Side-chain changes in an antibody Fv directed at a bacterial S4 domain protein

The target is a bacterial RNA-binding S4 domain-containing protein: MSRLYNVDFLPQRHGDTEFIELLRAMIKLDQFLKLMGVAATGGQAKVMIQGGEVEVNGELETRRKRQLAEGDKVTVDGQTFEVNYDELNDD

The starting binder is an antibody Fv: VH: QVQLVQSGAEVKKPGASVKVSCKAFGYTSTDYMIHWVRQAPGQGLEWVGWILHDSPVTNYAQKFQGRVTMTRDTSISTAYMELSRLRSDDTAVYYCARLDLESPSPHAMAYWGQGTMVTVSS VL: DIQMTQSPSSVSASVGDRVTIACRASQSISNHLNWYQQRPGKAPQLLIYAASSLQSGVPSRFSGSGSGTDFTLTINSLQPEDFATYYCQQSYTKSPTFGGGTKLEIK

Predicted complex (target, then binder):
Amino acid sequence: MSRLYNVDFLPQRHGDTEFIELLRAMIKLDQFLKLMGVAATGGQAKVMIQGGEVEVNGELETRRKRQLAEGDKVTVDGQTFEVNYDELNDD
Amino acid sequence: QVQLVQSGAEVKKPGASVKVSCKAFGYTSTDYMIHWVRQAPGQGLEWVGWILHDSPVTNYAQKFQGRVTMTRDTSISTAYMELSRLRSDDTAVYYCARLDLESPSPHAMAYWGQGTMVTVSS
Amino acid sequence: DIQMTQSPSSVSASVGDRVTIACRASQSISNHLNWYQQRPGKAPQLLIYAASSLQSGVPSRFSGSGSGTDFTLTINSLQPEDFATYYCQQSYTKSPTFGGGTKLEIK
Repeated sequence: MSRLYNVDFLPQRHGDTEFIELLRAMIKLDQFLKLMGVAATGGQAKVMIQGGEVEVNGELETRRKRQLAEGDKVTVDGQTFEVNYDELNDD
Repeated sequence: QVQLVQSGAEVKKPGASVKVSCKAFGYTSTDYMIHWVRQAPGQGLEWVGWILHDSPVTNYAQKFQGRVTMTRDTSISTAYMELSRLRSDDTAVYYCARLDLESPSPHAMAYWGQGTMVTVSS
Repeated sequence: DIQMTQSPSSVSASVGDRVTIACRASQSISNHLNWYQQRPGKAPQLLIYAASSLQSGVPSRFSGSGSGTDFTLTINSLQPEDFATYYCQQSYTKSPTFGGGTKLEIK
């Protein structure tokens, strides 16, 4: 998990590779549910999210590809998980 | 060019069941749900429930729990709503409406079928 | 369930008037409020989503405002085709609810 999920990394006038990586840096909701072990598969994550079982920052979220920022709180089945990129980038 | 086409009007006796269909046309995505909303003559809109297109996950209003069943046949892009043990106060126009799940827009019912009149009388 | 209360239940107005319709939620719903127009004999049509965002194809004389519990729909310079019933609907929870409707009639 040493991939660059750091939201502090902003676009700069650099090579196209760095800009593309920044655009892909933020973890998506379905990926987060799998990483945290809440969903075993992408299909399970899809059904949970689209079925209205997931909230982000206390509000219903049905988009699987919702990008999550540092400090976002994801609630599933009464359990709340905070997005912490230091933990996601843990060596 | 999203379009929802519903089955024709139904006349039923109390105690019977009715099954209304809603066929979807013009789609490129399967990430949607179908809501069912009814309207008794001269009355407001009443949410009945929804079903996901890609899986048989449903959510029903408490008022209809135990009497409504929503299903779908993905091979023909058709959703169904079945209401059982009908009574005269179930007389209404029943609408299907589509909600896209991956839109950045809030959860709004952007596309509606033409409605199906269900009349329950002795 | 979140209850949605609309007022007034009906309003009479003339072409060219400004009309304001209110919607109140029984609890905070942030900006997760949608407005629908239903012309006589027709299915509802989405006008406004997220309290204030105009749906594609909706004339700019329609506007929405509010957040939390109190919301309004405003029609500037009423046109003959605006005769309809207007419904608010919360999308804050996975079990949406509608207001009771406001019927707009010509004076």

All structures and effects on binding described here are computed, not measured. Binder residues carry the prefix H: (heavy chain) or L: (light chain) and are numbered sequentially along each chain. Residues without a prefix belong to the target.

The site combines a helical stretch bearing K46, V47, Q50 and G51 with loop residues that include G52, E59, L60, T62, R63 and R64. In the starting complex, CDR-H1 and CDR-H2 face the helix, CDR-H3 reaches from Q50 across to the loop around T62, and the light chain meets G52 and E59. Each mutant is made from, and compared with, the best design so far, called the reference.

1. The first mutant combines H:M33R in CDR-H1 with H:D100E, H:S103G and H:H107Q in CDR-H3. H:M33 grazes Q50, H:D100 has no lasting contact, H:S103 grazes R63, and H:H107 rests against L60 and T62, hydrogen bonding to the latter. Following these changes, the binder is predicted to hold the target more tightly, and it becomes the reference. H:R33 hydrogen bonds to the Q50 backbone, H:E100 and H:G103 make no steady contact, and H:Q107 only brushes L60 and T62. H:E102 loses a hydrogen bond to Q50. Arginine's long reach to a backbone carbonyl may outweigh the losses, but no single change can be credited.

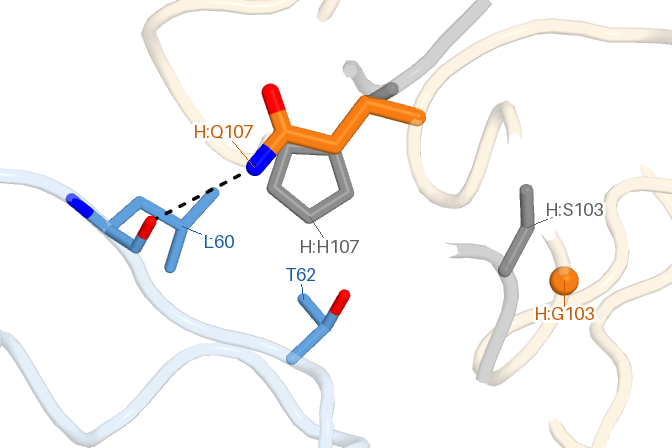
H:H107Q and H:S103G with target L60 and T62, showing old side chains in gray, new ones in orange and target residues in blue. In every panel, a dashed line is a polar contact in that particular model; a bond that most other predictions lack is treated as absent in the text.

2. H:E102I is joined by L:S91M, L:Y92K and L:T93V in CDR-L3. H:E102 lies against R63 and hydrogen bonds to the R64 backbone, L:Y92 leans on E59, and L:S91 and L:T93 skim L60. In the modelled complex, this mutant binds far less favorably than the reference. It has no reliable placement on the target, so new contacts cannot be read. Isoleucine cannot form a side-chain hydrogen bond and lysine lacks tyrosine's flat ring, but any of the changes could be responsible.

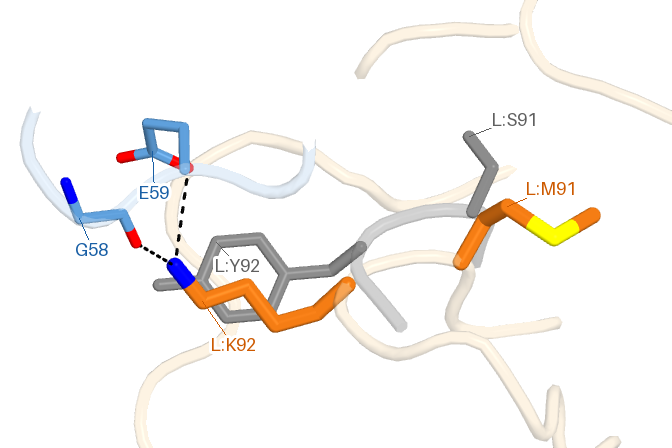
L:Y92K and L:S91M with target G58 and E59.

3. H:S55W replaces a CDR-H2 serine that lightly touches V47. The predicted consequence is greatly weakened binding. The tryptophan does settle against V47, so the contacts alone do not explain the loss. The large ring may be hard to accommodate where this loop meets the helix, even beside a hydrophobic partner.

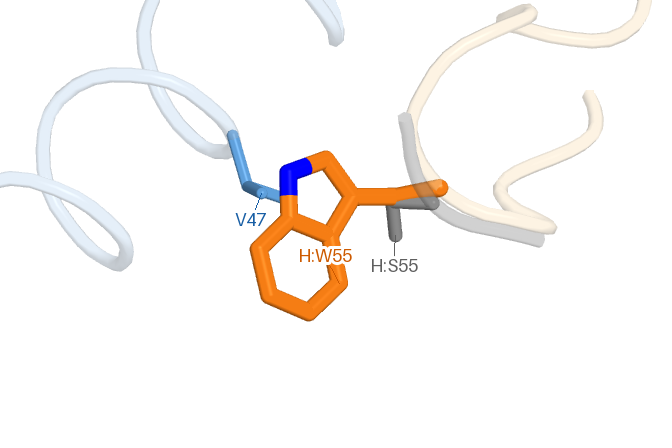
H:S55W with target V47.

4. H:L101V shortens a CDR-H3 leucine that rests against both Q50 and T62. Against the target, this form is predicted to perform far worse than the reference. No dependable binding arrangement emerges. Valine is also hydrophobic, but it branches closer to the backbone and probably cannot span the helix and loop as leucine does.

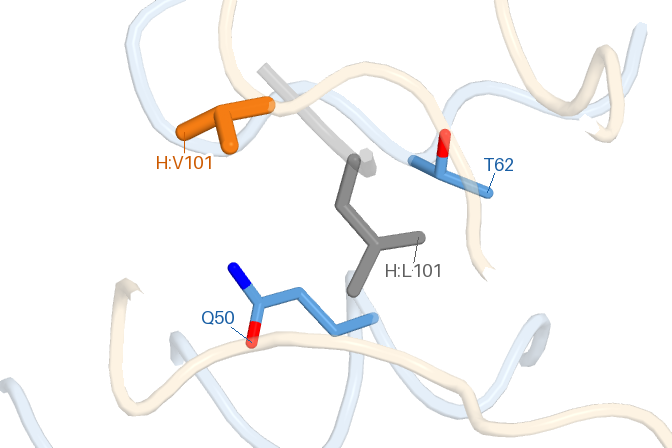
H:L101V, laid onto the earlier design's pose, with target Q50 and T62.

5. H:D31S alters a CDR-H1 aspartate that forms salt bridges with K46 and R64 and a hydrogen bond with Q50. The computed binding of this mutant is far weaker than that of the reference. Serine keeps the hydrogen bond but makes neither salt bridge. This suggests that the value of the position lies in its negative charge, which engages basic residues from both parts of the site.

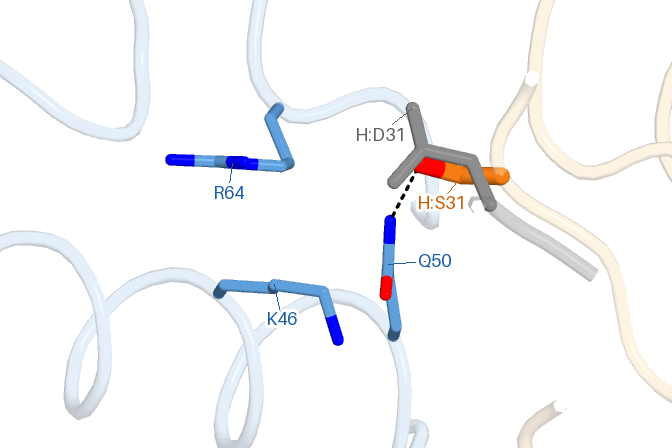
H:D31S with target K46, Q50 and R64.

6. H:A110D changes an alanine near the end of CDR-H3 that has no steady contact with the target. In a word, the prediction is better, and the mutant becomes the reference. The aspartate makes no steady contact either. Elsewhere, H:E102 regains its hydrogen bond to Q50, while H:D31 loses its salt bridge to R64. This exchange does not clearly explain the gain. An effect on loop shape, or added negative charge near a partly basic site, is possible.

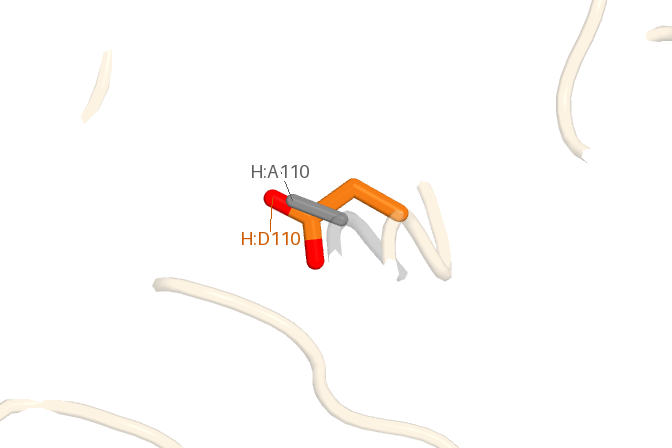
H:A110D, with no target residue close enough to be drawn.

7. L:P96A replaces a CDR-L3 proline that does not engage the target. Following this change, the binder is expected to bind about as tightly as the reference, which stays as it is. Alanine also remains out of contact, although the salt bridge from H:D31 to R64 returns and H:E102 comes to lie against R64. The proline ring seems dispensable, and additional contacts need not bring a better prediction.

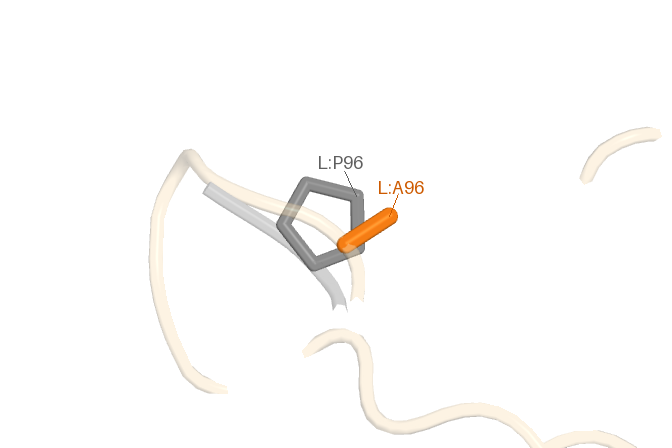
L:P96A, with no target residue close enough to be drawn.

8. H:L99N puts a polar amide in place of a leucine at the start of CDR-H3 that has no lasting target contact. In the modelled complex, the mutant binds more favorably than the reference and replaces it. The asparagine itself stays off the target. However, H:D31 bridges to R64 again, H:D54 presses against K46, and H:E102 gains a hydrogen bond to the K65 backbone. Hydrogen bonds that the previous reference makes from H:E102 to Q50 and from H:Q107 to T62 disappear. The benefit is probably indirect, through the way CDR-H3 is seated.

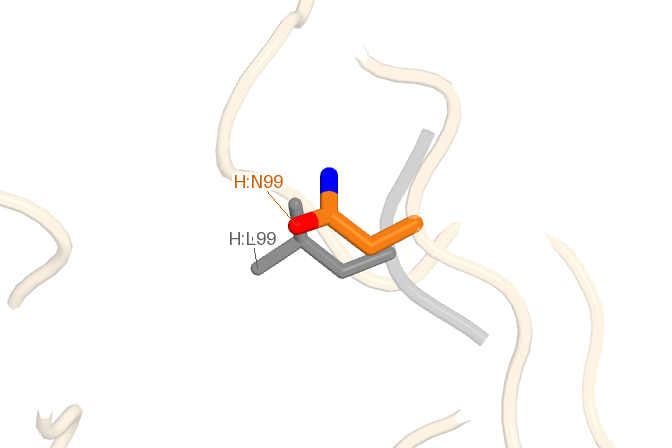
H:L99N, with no target residue close enough to be drawn.

9. H:E102Q removes the charge from a glutamate that now runs along R63, R64 and K65 and hydrogen bonds to the backbone of the last two. The predicted consequence is roughly preserved binding, and the reference keeps its glutamate. Glutamine still lies against R63 and K65 and retains the bond to the R64 backbone, though not that to K65. Despite the basic neighbors, length and hydrogen bonding appear to matter more here than charge.

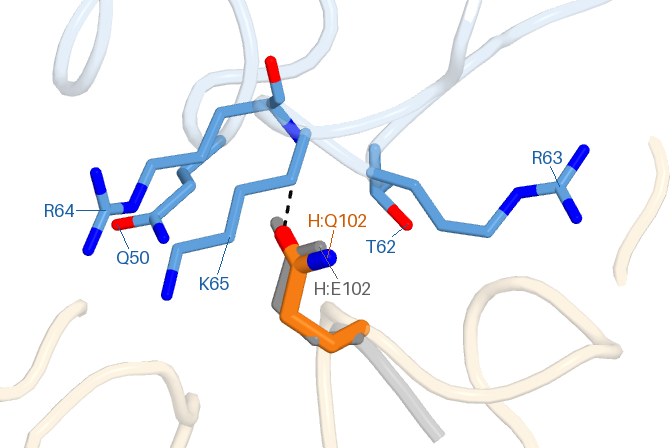
H:E102Q with target Q50, T62, R63, R64 and K65.

10. This mutant combines H:W50H in CDR-H2 with H:L101H, H:E102L and H:P106Q in CDR-H3. H:W50 covers G51, H:L101 spans Q50 and T62, H:E102 holds the stretch from R63 to K65, and H:P106 sits against R63. Against the target, this form is predicted to perform far worse than the reference. Its position is too uncertain for contacts to be assigned. Three largely nonpolar contact residues become more polar while a hydrogen-bonding one becomes nonpolar, which plausibly upsets several parts of the fit, but their shares cannot be separated.

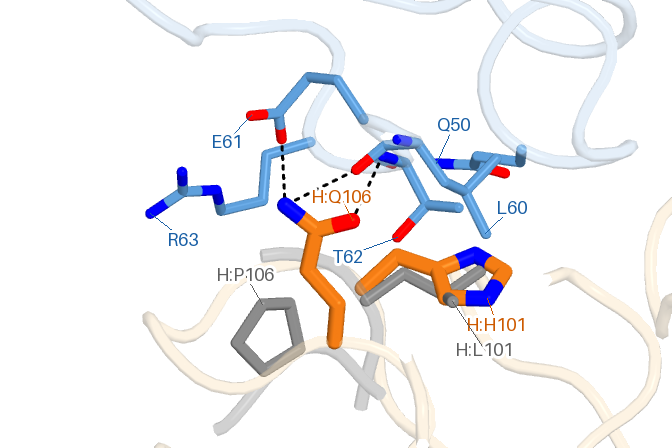
H:P106Q and H:L101H with target Q50, L60, E61, T62 and R63.

11. H:D54H replaces the CDR-H2 aspartate that lies against K46 and forms a salt bridge with it. For this mutant, computed binding is weaker than that of the reference. Histidine finds no steady partner. H:D31 settles against Q50, and H:E102 gives up its contacts with K65 for a hydrogen bond to Q50. The likely cause of the decline is that a mostly neutral ring cannot stand in for a carboxylate beside lysine.

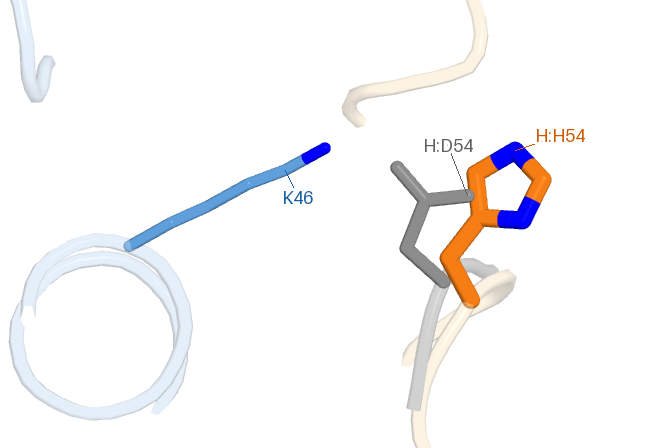
H:D54H with target K46.

12. H:V57W enlarges a CDR-H2 valine that just reaches V47 and G51. In short, the prediction is far worse. Tryptophan lies against V47, G51 and E53, so the wider contact does not itself account for the result. As at H:S55, a bulky ring may keep the rest of CDR-H2 from sitting comfortably on the helix.

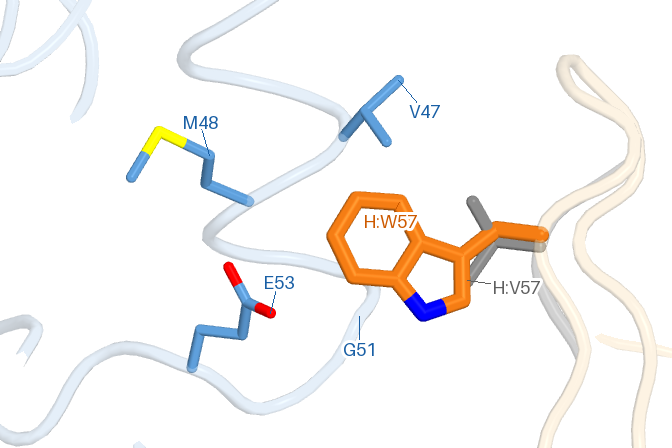
H:V57W with target V47, M48, G51 and E53.

13. L:T93V, earlier part of mutant 2, now appears alone, replacing a threonine that skims L60. Following this change, the binder is predicted to bind about as tightly as the reference, and the change is not carried forward. Valine has nearly the same shape and touches L60 just as lightly. The hydroxyl therefore seems unimportant, and the loss in mutant 2 more likely involves its other changes.

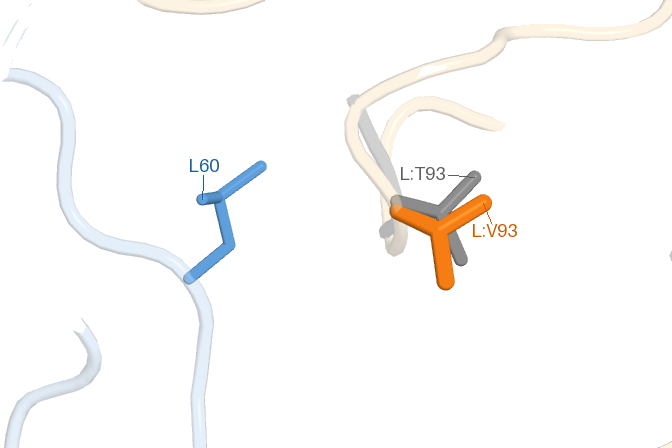
L:T93V with target L60.

14. H:L101K puts a long, positively charged side chain in place of the leucine against Q50 and T62. In the modelled complex, this mutant binds far less favorably than the reference. It cannot be placed on the target with confidence. Lysine has the reach that valine lacks, but its charge may be costly to bury near R63 and R64. Together, the two changes suggest a need for both the shape and the nonpolar character of leucine.

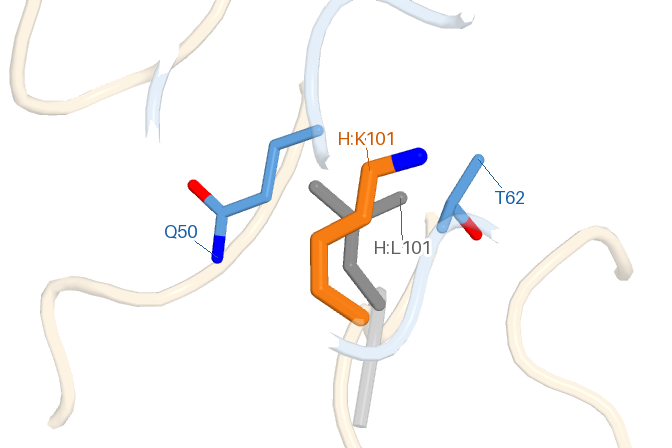
H:L101K with target Q50 and T62.

15. H:W50N exchanges the tryptophan over G51 for a small amide. The predicted consequence is much weaker binding. Asparagine makes no lasting target contact, and L:Y92 also loses its packing against E59. Glycine has no side chain and leaves an open patch of backbone that a broad ring can cover, and asparagine is probably too small to do so.

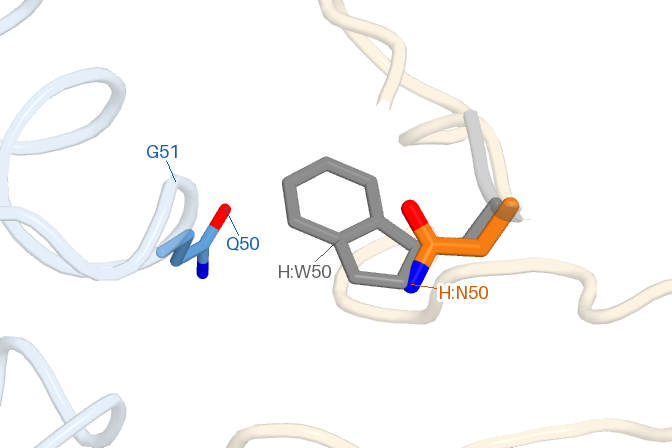
H:W50N with target Q50 and G51.

16. H:V57Q places a longer, polar side chain at the valine that grazes V47 and G51. Here the predicted binding is weaker than that of the reference. Glutamine brushes V47, G51 and E53 without a firm interaction. The loss is smaller than with tryptophan, which fits a position where added size is penalized, although the contacts do not establish this.

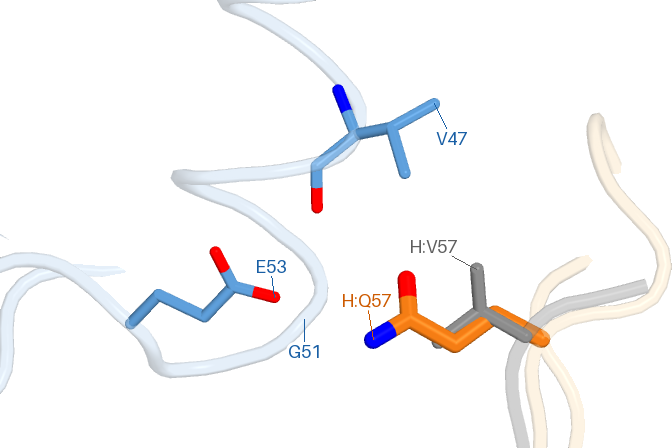
H:V57Q with target V47, G51 and E53.

The best design overall is mutant 8: VH: QVQLVQSGAEVKKPGASVKVSCKAFGYTSTDYRIHWVRQAPGQGLEWVGWILHDSPVTNYAQKFQGRVTMTRDTSISTAYMELSRLRSDDTAVYYCARNELEGPSPQAMDYWGQGTMVTVSS VL: DIQMTQSPSSVSASVGDRVTIACRASQSISNHLNWYQQRPGKAPQLLIYAASSLQSGVPSRFSGSGSGTDFTLTINSLQPEDFATYYCQQSYTKSPTFGGGTKLEIK

It carries H:M33R, H:L99N, H:D100E, H:S103G, H:H107Q and H:A110D, with the light chain unchanged. Its predicted binding is far better than that of the starting design, and its interface is modelled with confidence.

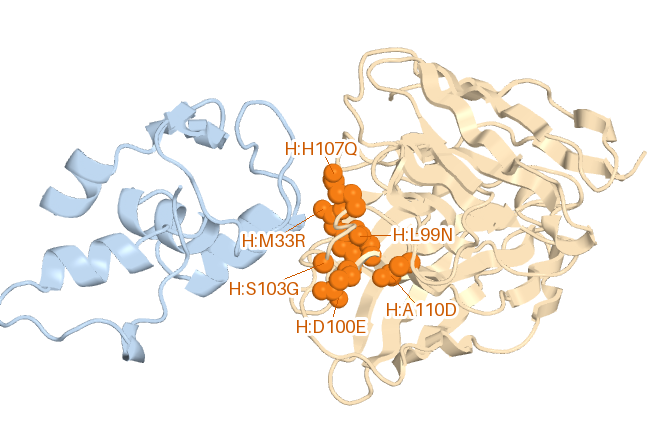
The whole final complex, with the target in pale blue, the binder in pale orange and the side chains that differ from the start as orange spheres.

Against this target, the predictions favor acidic side chains opposite K46 and R64. H:D31 pairs with both, and H:D54 adds a further salt bridge to K46. They also favor well-fitted nonpolar groups, with leucine at H:101 across Q50 and T62 and tryptophan at H:50 over G51. At H:102, a long polar side chain that reaches the R64 backbone serves, whether glutamate or glutamine. In the light chain, L:S30, L:H32 and L:Y92 meet E59 and L:K94 meets G52, though none is tested alone.

The predicted gains come from asparagine at H:99 and aspartate at H:110, neither in steady contact with the target, and from the group of changes that includes H:M33R. The ends of CDR-H3 thus deserve attention alongside the contact residues, whereas L:T93V and L:P96A make little difference. The predictions argue against removing either acid facing K46, shortening or charging H:L101, shrinking H:W50, or adding bulk at H:S55 and H:V57, where small side chains are favored beside the helix.